# Mutating a nanobody against a bacterial cytochrome c domain-containing protein

The target is a bacterial cytochrome c domain-containing protein, or possibly one domain of it.

Target sequence: MSGIQWPRVKQILDGAMERWKTEHGRDAKMRGAHEGRISWNTKEDLATSSPYDKVLIDPDKVGNGRSAETNLIRILRGPIGGYRRMPSGGPYLTREEIEEIATWIDAGMPD

Starting nanobody, numbered sequentially rather than by an antibody scheme: DVQLQASGGGSVQAGGSLRLSCVASQNVFEYALTGWYRQVPGSQRERVALIGKSNAKYAGSVEGRFTISRDNAKNSIYLQMNNLKPEDSAVYYCRAFGAGDYWGQGTQVTVSS

Structure prediction before any mutation:
Amino acid sequence: MSGIQWPRVKQILDGAMERWKTEHGRDAKMRGAHEGRISWNTKEDLATSSPYDKVLIDPDKVGNGRSAETNLIRILRGPIGGYRRMPSGGPYLTREEIEEIATWIDAGMPD
Amino acid sequence: DVQLQASGGGSVQAGGSLRLSCVASQNVFEYALTGWYRQVPGSQRERVALIGKSNAKYAGSVEGRFTISRDNAKNSIYLQMNNLKPEDSAVYYCRAFGAGDYWGQGTQVTVSS
Repeated sequence: MSGIQWPRVKQILDGAMERWKTEHGRDAKMRGAHEGRISWNTKEDLATSSPYDKVLIDPDKVGNGRSAETNLIRILRGPIGGYRRMPSGGPYLTREEIEEIATWIDAGMPD
Repeated sequence: DVQLQASGGGSVQAGGSLRLSCVASQNVFEYALTGWYRQVPGSQRERVALIGKSNAKYAGSVEGRFTISRDNAKNSIYLQMNNLKPEDSAVYYCRAFGAGDYWGQGTQVTVSS
């Protein structure tokens, strides 16, 4: 096994959610309006998300070293226009966690 | 594995219309980001249209002339191409992106002056 796979990406995102819930003392469903537009129960949910009519993971940025151009990686690293860095209010993913997700996208999002 | 079969290409004079179809072997289009791409020999494949859960998006060069649509009951997507121009001549490929990334084998469109 030599690469990042979907279960690891889900684990990273789930872990970020648990840290957020602990910090804010709230159920994950109280993160705001974005919850219904970004889901990662499955790889399909994440891959096909388009919050605010903006594709989260542009298919043309997958498997070709362009993961940093995806809205997912951009919003994990900082705000985009009027949208706050994910997860809103922190705690944020570490640089290492974000790089794992970016590597996964650059590898073609393997299962 | 999911198989995509594109069809509906052909030869048409400039100003004409064609409708491309793409049929999937499984129900993939209901949830996928789905699109049409085109390629002329020697060039990179370019995205022409994309549709998912949100509004359809089009390349600027085809906006207003092409319409992507989806019929989940038939496991199919379509590209209606109107007011065709010689520059639209290419092999057209359908794509479904989600849990997997699947491509059709292409259908040739040739537009004569």

All structures and changes in binding described here are computed predictions, unconfirmed by measurement.

## Candidate 1: S54T, R95V, G98K

The starting nanobody is the first template, the design to which mutations are added. Its CDR2 residue Ser54 hydrogen-bonds to target Ser50 and rests against Asp53. In CDR3, Arg95 lies on target Pro59 and forms a salt bridge with Asp60, while Gly98 grazes the target helix spanning Lys43 to Thr48.

The candidate scores far below the template and is discarded. No reliable bound structure emerges. Valine cannot replace the charge pairing of Arg95, a plausible cost, though the other mutations may contribute.

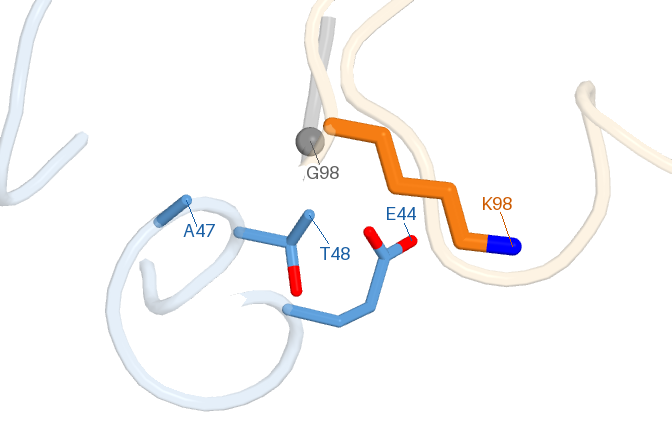
G98K laid onto the template's pose, with the old side chain gray, the new one orange, and target Glu44, Ala47 and Thr48 blue. Only one of the repeated predictions is pictured each time, with dashes for its possible hydrogen bonds; the text follows the consensus of the predictions, so the two can differ.

## Candidate 2: S54E, R95F

Binder Ser54, beside target Ser50 and Asp53, now becomes glutamate, and Arg95, the partner of target Asp60, becomes phenylalanine.

The pair is expected to reduce affinity greatly, so the template stays. The binding mode is uncertain, but glutamate may repel target Asp53, and phenylalanine offers Asp60 no countercharge.

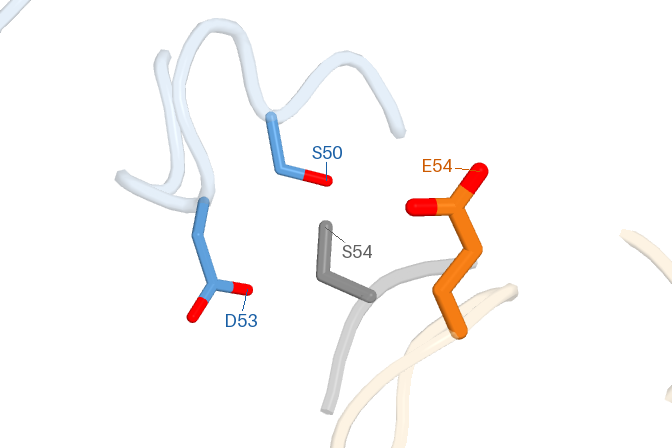
S54E laid onto the template's pose beside target Ser50 and Asp53.

## Candidate 3: A99S, G100Y

In CDR3, Ala99 makes backbone hydrogen bonds to target Lys43 and Glu44 and sits against the latter. Gly100 has no lasting contact.

These mutations are expected to enhance affinity, and the candidate becomes the template. Ser99 keeps the alanine's contacts, while Tyr100 leans on target Asp111 and hydrogen-bonds to it. The tyrosine's reach and hydroxyl offer a likely explanation, although it is not tested alone.

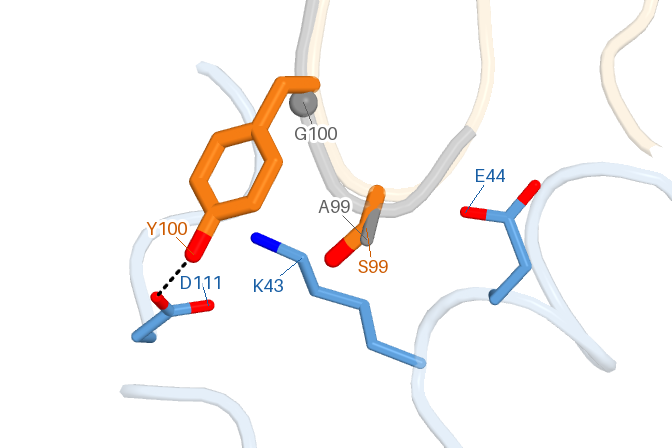
A99S and G100Y with target Lys43, Glu44 and Asp111.

## Candidate 4: Y31L, L33H, G98N, S99G

In CDR1, Tyr31 brushes target Glu44 and Thr48, and Leu33 lies against Thr48 and Pro59. Binder Gly98 makes only glancing contacts, and Ser99 bonds through its backbone to target Lys43 and Glu44.

The candidate scores above the template, and all four mutations carry forward. His33 hydrogen-bonds to the backbone of target Ala47 and contacts Thr48, Val55 and Pro59. Asn98 meets target Glu44, Tyr100 settles against target Lys43 and Glu44, and Leu31 stays peripheral. These gains apparently outweigh the losses: Gly99 bonds only to target Lys43, and binder Ser54, Asn55 and Lys57 give up hydrogen bonds to target Ser50 or Asp53.

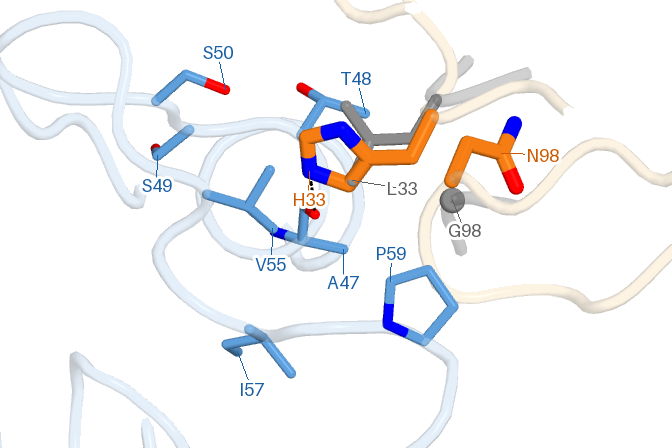
L33H and G98N with target residues including Ala47, Thr48, Val55 and Pro59.

## Candidate 5: N55Y, F97I, N98R

Binder Asn55 skims target Asp53, Phe97 covers a hydrophobic patch of target Pro59, Val62 and Met109, and Asn98 rests on target Glu44.

A large reduction in affinity is expected, and the template is retained. The new contacts cannot be assigned reliably. Branched isoleucine may cover the patch less well than a flat ring, and any attraction between Arg98 and target Glu44 appears insufficient to compensate.

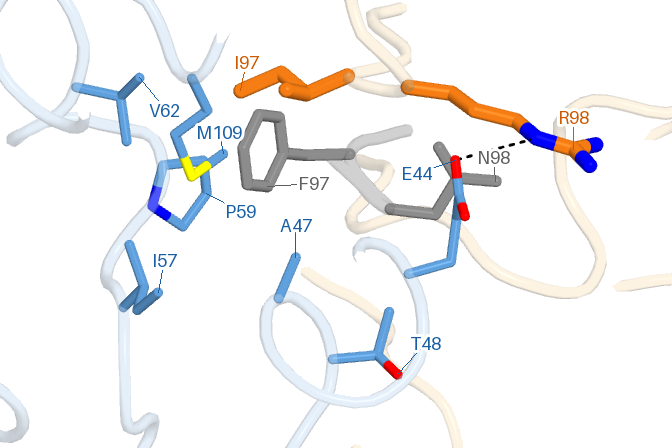
F97I and N98R with target residues including Glu44, Pro59, Val62 and Met109.

## Candidate 6: R95W, N98D

In this template, Arg95 lies on target Pro59, hydrogen-bonds to its backbone and pairs with Asp60. Binder Asn98 contacts target Glu44.

Scoring far below the template, the candidate is dropped. It has no dependable pose, but charge is a reasonable suspect, since both mutations make the binder more negative opposite acidic target residues.

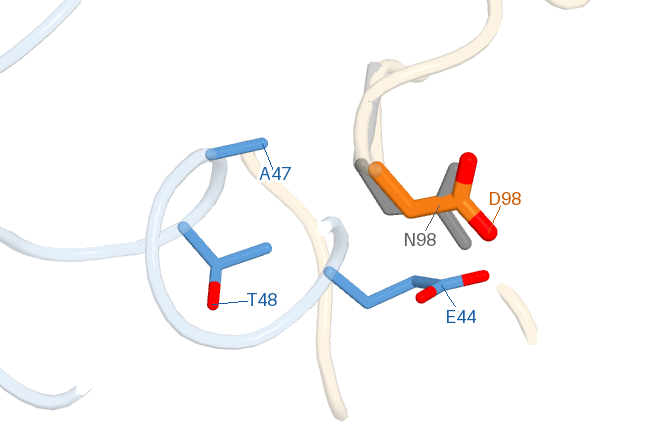
N98D laid onto the template's pose near target Glu44, Ala47 and Thr48.

## Candidate 7: K53Y, N55S, R95Y

Binder Lys53 has no steady partner, and Asn55 only just reaches target Asp53. Arg95 engages target Pro59 and Asp60.

This set is expected to reduce affinity sharply and is not kept. Its placement on the target is unresolved. Because the two CDR2 residues have little contact to lose, removal of the arginine's salt bridge seems the likeliest cause.

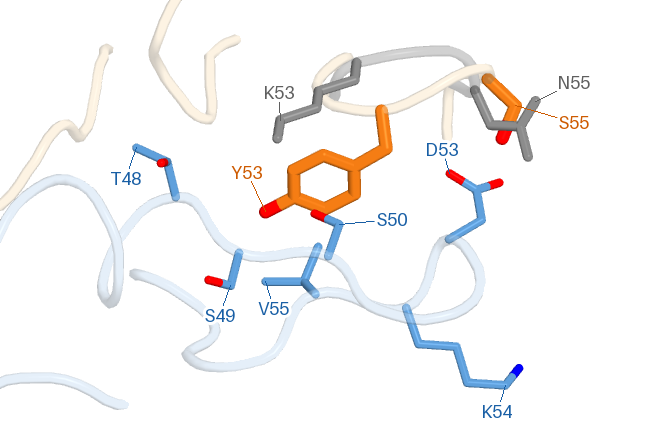
K53Y and N55S laid onto the template's pose near target Thr48, Ser50, Asp53 and Val55.

## Candidate 8: A32L, R95Y, F97Y, Y100Q

Binder Ala32 grazes target Thr48, Arg95 pairs with target Asp60, and Phe97 covers the hydrophobic patch. Tyr100 spans target Lys43, Glu44 and Asp111.

The template stands, as the candidate scores far below it and yields no trustworthy complex. Three well-engaged CDR3 side chains change together, so the loss may combine a missing charge with poorer packing.

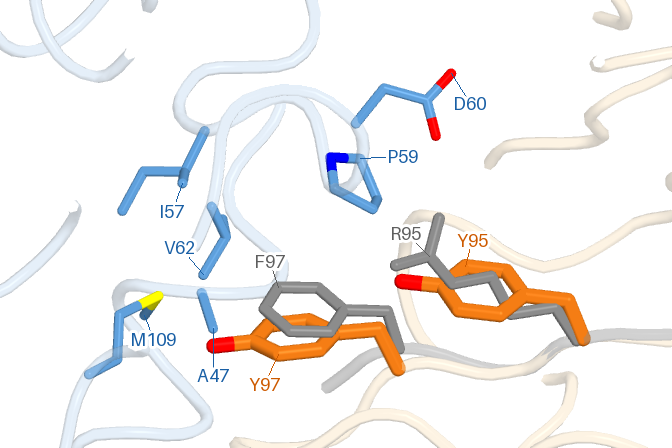
F97Y and R95Y laid onto the template's pose near target Pro59, Asp60, Val62 and Met109.

## Candidate 9: H33T, F97L, G99P, Y100F

Binder His33 bonds to the backbone of target Ala47 and shares target Pro59 with Phe97. The Gly99 backbone bonds to target Lys43, and Tyr100 to target Asp111.

Predicted affinity falls steeply, and the mutations are discarded. Without a reliable structure, the reasons are chemical inferences: threonine and leucine offer less surface than the rings they replace, proline lacks a backbone NH, and phenylalanine lacks tyrosine's hydroxyl.

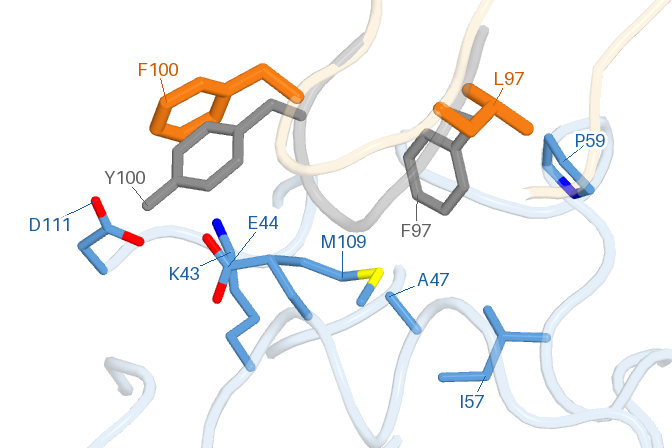
Y100F and F97L laid onto the template's pose near target Lys43, Pro59, Met109 and Asp111.

## Candidate 10: H33F, G52L, N55F

Binder His33 contacts target Thr48, Val55 and Pro59 besides bonding to Ala47. In CDR2, Gly52 has no stable contact and Asn55 brushes target Asp53.

The combination is expected to enhance affinity and becomes the template. Phe33 gives up the hydrogen bond but stays on target Val55 and Pro59. Leu52 reaches target Ser50 and Val55, while Phe55 lies across target Ser50, Asp53, Lys54 and Val55. Binder Lys53 also gains a hydrogen bond to the backbone of target Thr48. All three new side chains converge on target Val55, suggesting that a shared hydrophobic cluster more than repays the lost bond.

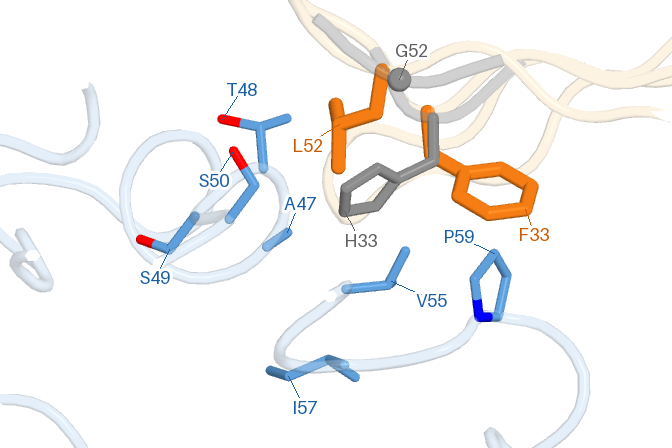
H33F and G52L with target residues including Ser50, Val55 and Pro59.

## Candidate 11: F33V, R95K, Y100L

Binder Phe33 sits on target Val55 and Pro59, Arg95 holds target Pro59 and Asp60, and Tyr100 meets target Lys43, Glu44 and Asp111.

The result scores far below the template and is set aside, with no credible binding mode. Keeping a positive charge at position 95 is not enough in this combination. Lysine may miss arginine's hydrogen-bonding geometry, or the loss of two aromatic rings may dominate.

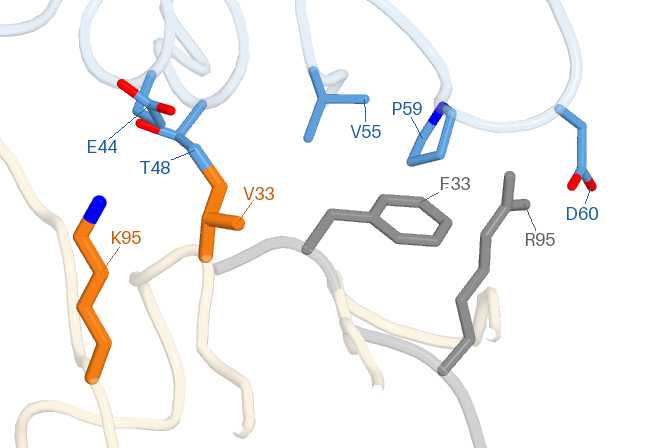
F33V and R95K with target residues including Val55, Pro59 and Asp60.

## Candidate 12: F33M, F55K, F97R

Binder Phe33 and Phe55 both contact target Val55, while Phe97 rests on target Pro59 and Met109.

Replacing all three is expected to reduce affinity greatly, leaving the template unchanged. The new arrangement is uncertain, but charged side chains would probably pay a penalty for shedding water against these nonpolar surfaces.

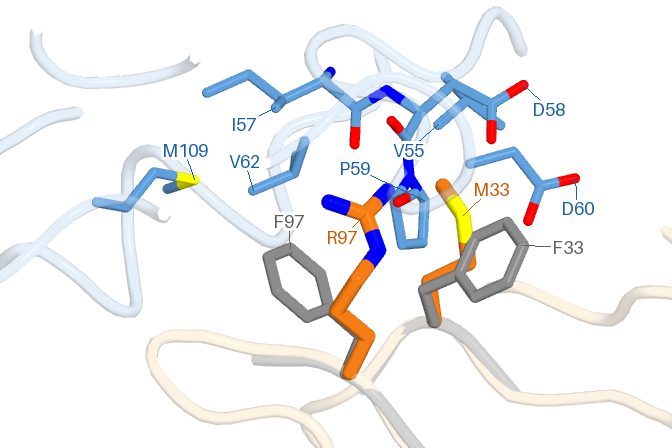
F97R and F33M laid onto the template's pose near target Val55, Pro59 and Met109.

## Candidate 13: L31R, L52D, Y100S

Binder Leu31 skims target Thr48, Leu52 lies against target Ser50 and Val55, and Tyr100 contacts target Lys43, Glu44 and Asp111.

The candidate scores below the template and is not adopted. Arg31 gains a salt bridge to target Asp45, Asp52 hydrogen-bonds to target Ser50, and Phe33 adds contact with target Thr48 and Ser50. However, position 52 leaves target Val55, Ser100 merely grazes target Lys43, and binder Lys53 loses its hydrogen bond. The new polar contacts seem to be worth less than the interactions surrendered.

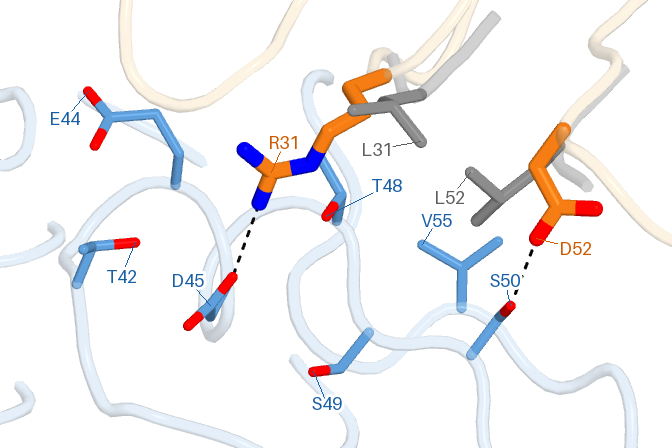
L52D and L31R with target residues including Asp45, Thr48, Ser50 and Val55.

## Candidate 14: F97Y, G99N, Y100R

Within CDR3, Phe97 covers target Pro59 and Met109, Gly99 bonds to target Lys43, and Tyr100 reaches target Lys43, Glu44 and Asp111.

A large drop in affinity is predicted, so the template remains. Tyr97 preserves the ring's contacts, and Asn99 hydrogen-bonds to target Lys43 and Glu44. Arg100, however, finds no steady partner despite the nearby acids, and binder Lys53 loses its bond to target Thr48. Losing Tyr100 probably matters, though its effect is not isolated.

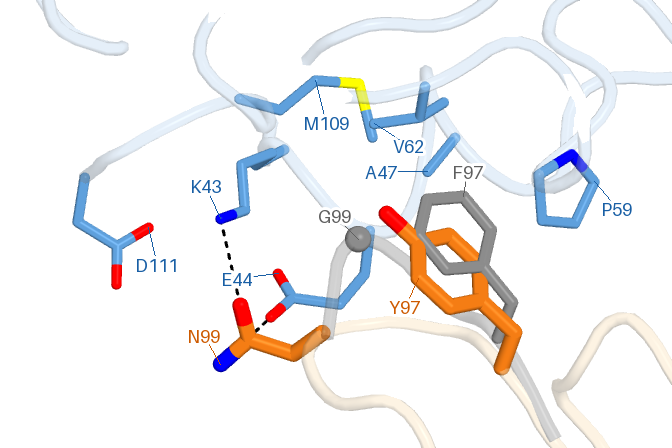
F97Y and G99N with target residues including Lys43, Glu44, Pro59 and Met109.

## Candidate 15: A32Y, N98G

Binder Ala32 lightly touches target Thr48, and Asn98 rests against target Glu44.

Together the mutations are expected to reduce affinity, and neither is kept. Tyr32 contacts and hydrogen-bonds to target Glu44, Phe97 regains target Val62, and Gly98 only skims the helix. These contacts do not clearly explain the decline; glycine may leave CDR3 more flexible.

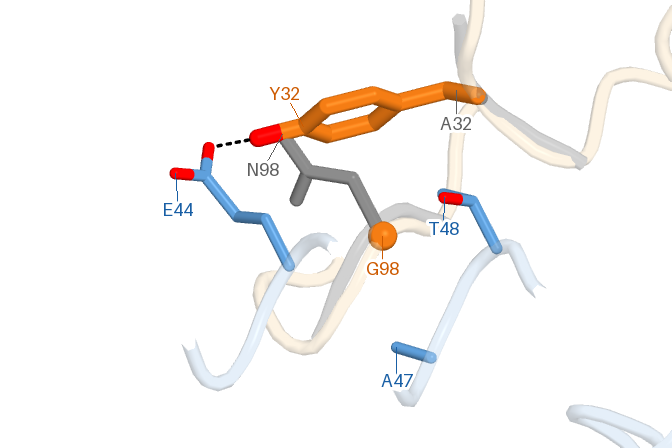
N98G and A32Y with target Glu44, Ala47 and Thr48.

## Candidate 16: F33L, K53H, F55H, G99W

Binder Phe33 and Phe55 belong to the cluster around target Val55. Lys53 bonds to the backbone of target Thr48, and Gly99 to target Lys43.

This candidate scores far below the template and is rejected. No pose is dependable, but leucine and histidine may weaken the cluster, and tryptophan may be too bulky where the loop approaches the target helix.

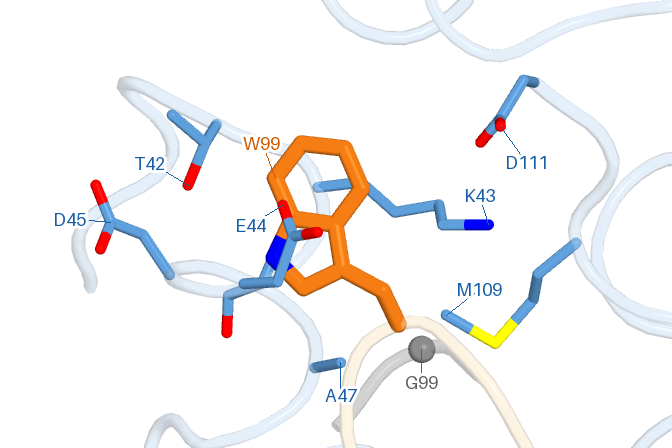
G99W laid onto the template's pose near target Lys43, Glu44 and Asp111.

## The final design and what the target favors

Candidate 10 is the best design overall and scores far above the starting nanobody. It carries Y31L, L33F, G52L, N55F, G98N, A99G and G100Y, and its interface is predicted with confidence.

Final sequence: DVQLQASGGGSVQAGGSLRLSCVASQNVFELAFTGWYRQVPGSQRERVALILKSFAKYAGSVEGRFTISRDNAKNSIYLQMNNLKPEDSAVYYCRAFNGYDYWGQGTQVTVSS

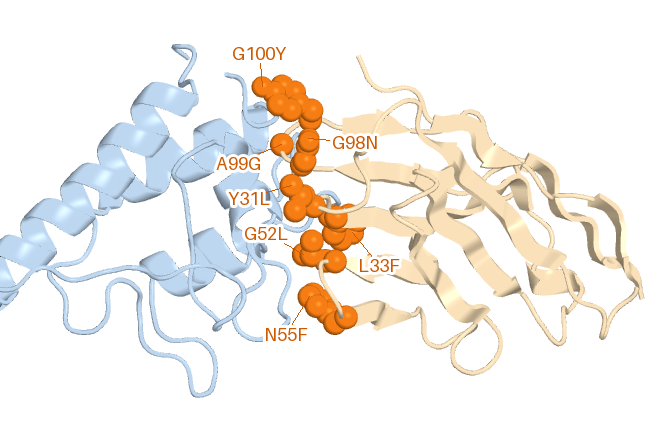
The final complex, with the target pale blue, the binder pale orange and the side chains that differ from the start as orange spheres.

The predictions favor positive charge opposite target Asp58 and Asp60. Framework Arg47 pairs with both and Tyr37 hydrogen-bonds to Asp60, though neither binder residue is varied. Binder Arg95 also pairs with Asp60, and every candidate replacing it scores far lower, always alongside other mutations.

Next to this charged site, the predictions favor hydrophobic packing: binder Phe33, Leu52 and Phe55 around target Val55, and Phe97 on target Pro59 and Met109. Along the target helix they favor Lys53 bonding to target Thr48, Asn98 against target Glu44, and a small residue at position 99 whose backbone reaches target Lys43. Binder Tyr100 supplies both a ring for packing and a hydrogen bond to target Asp111.

Because mutations come in groups, these preferences are inferences. They argue against removing Arg95, Phe97 or Tyr100, putting charges into the hydrophobic contacts, placing acids opposite the target's acids, or trading broad packing for isolated polar bonds.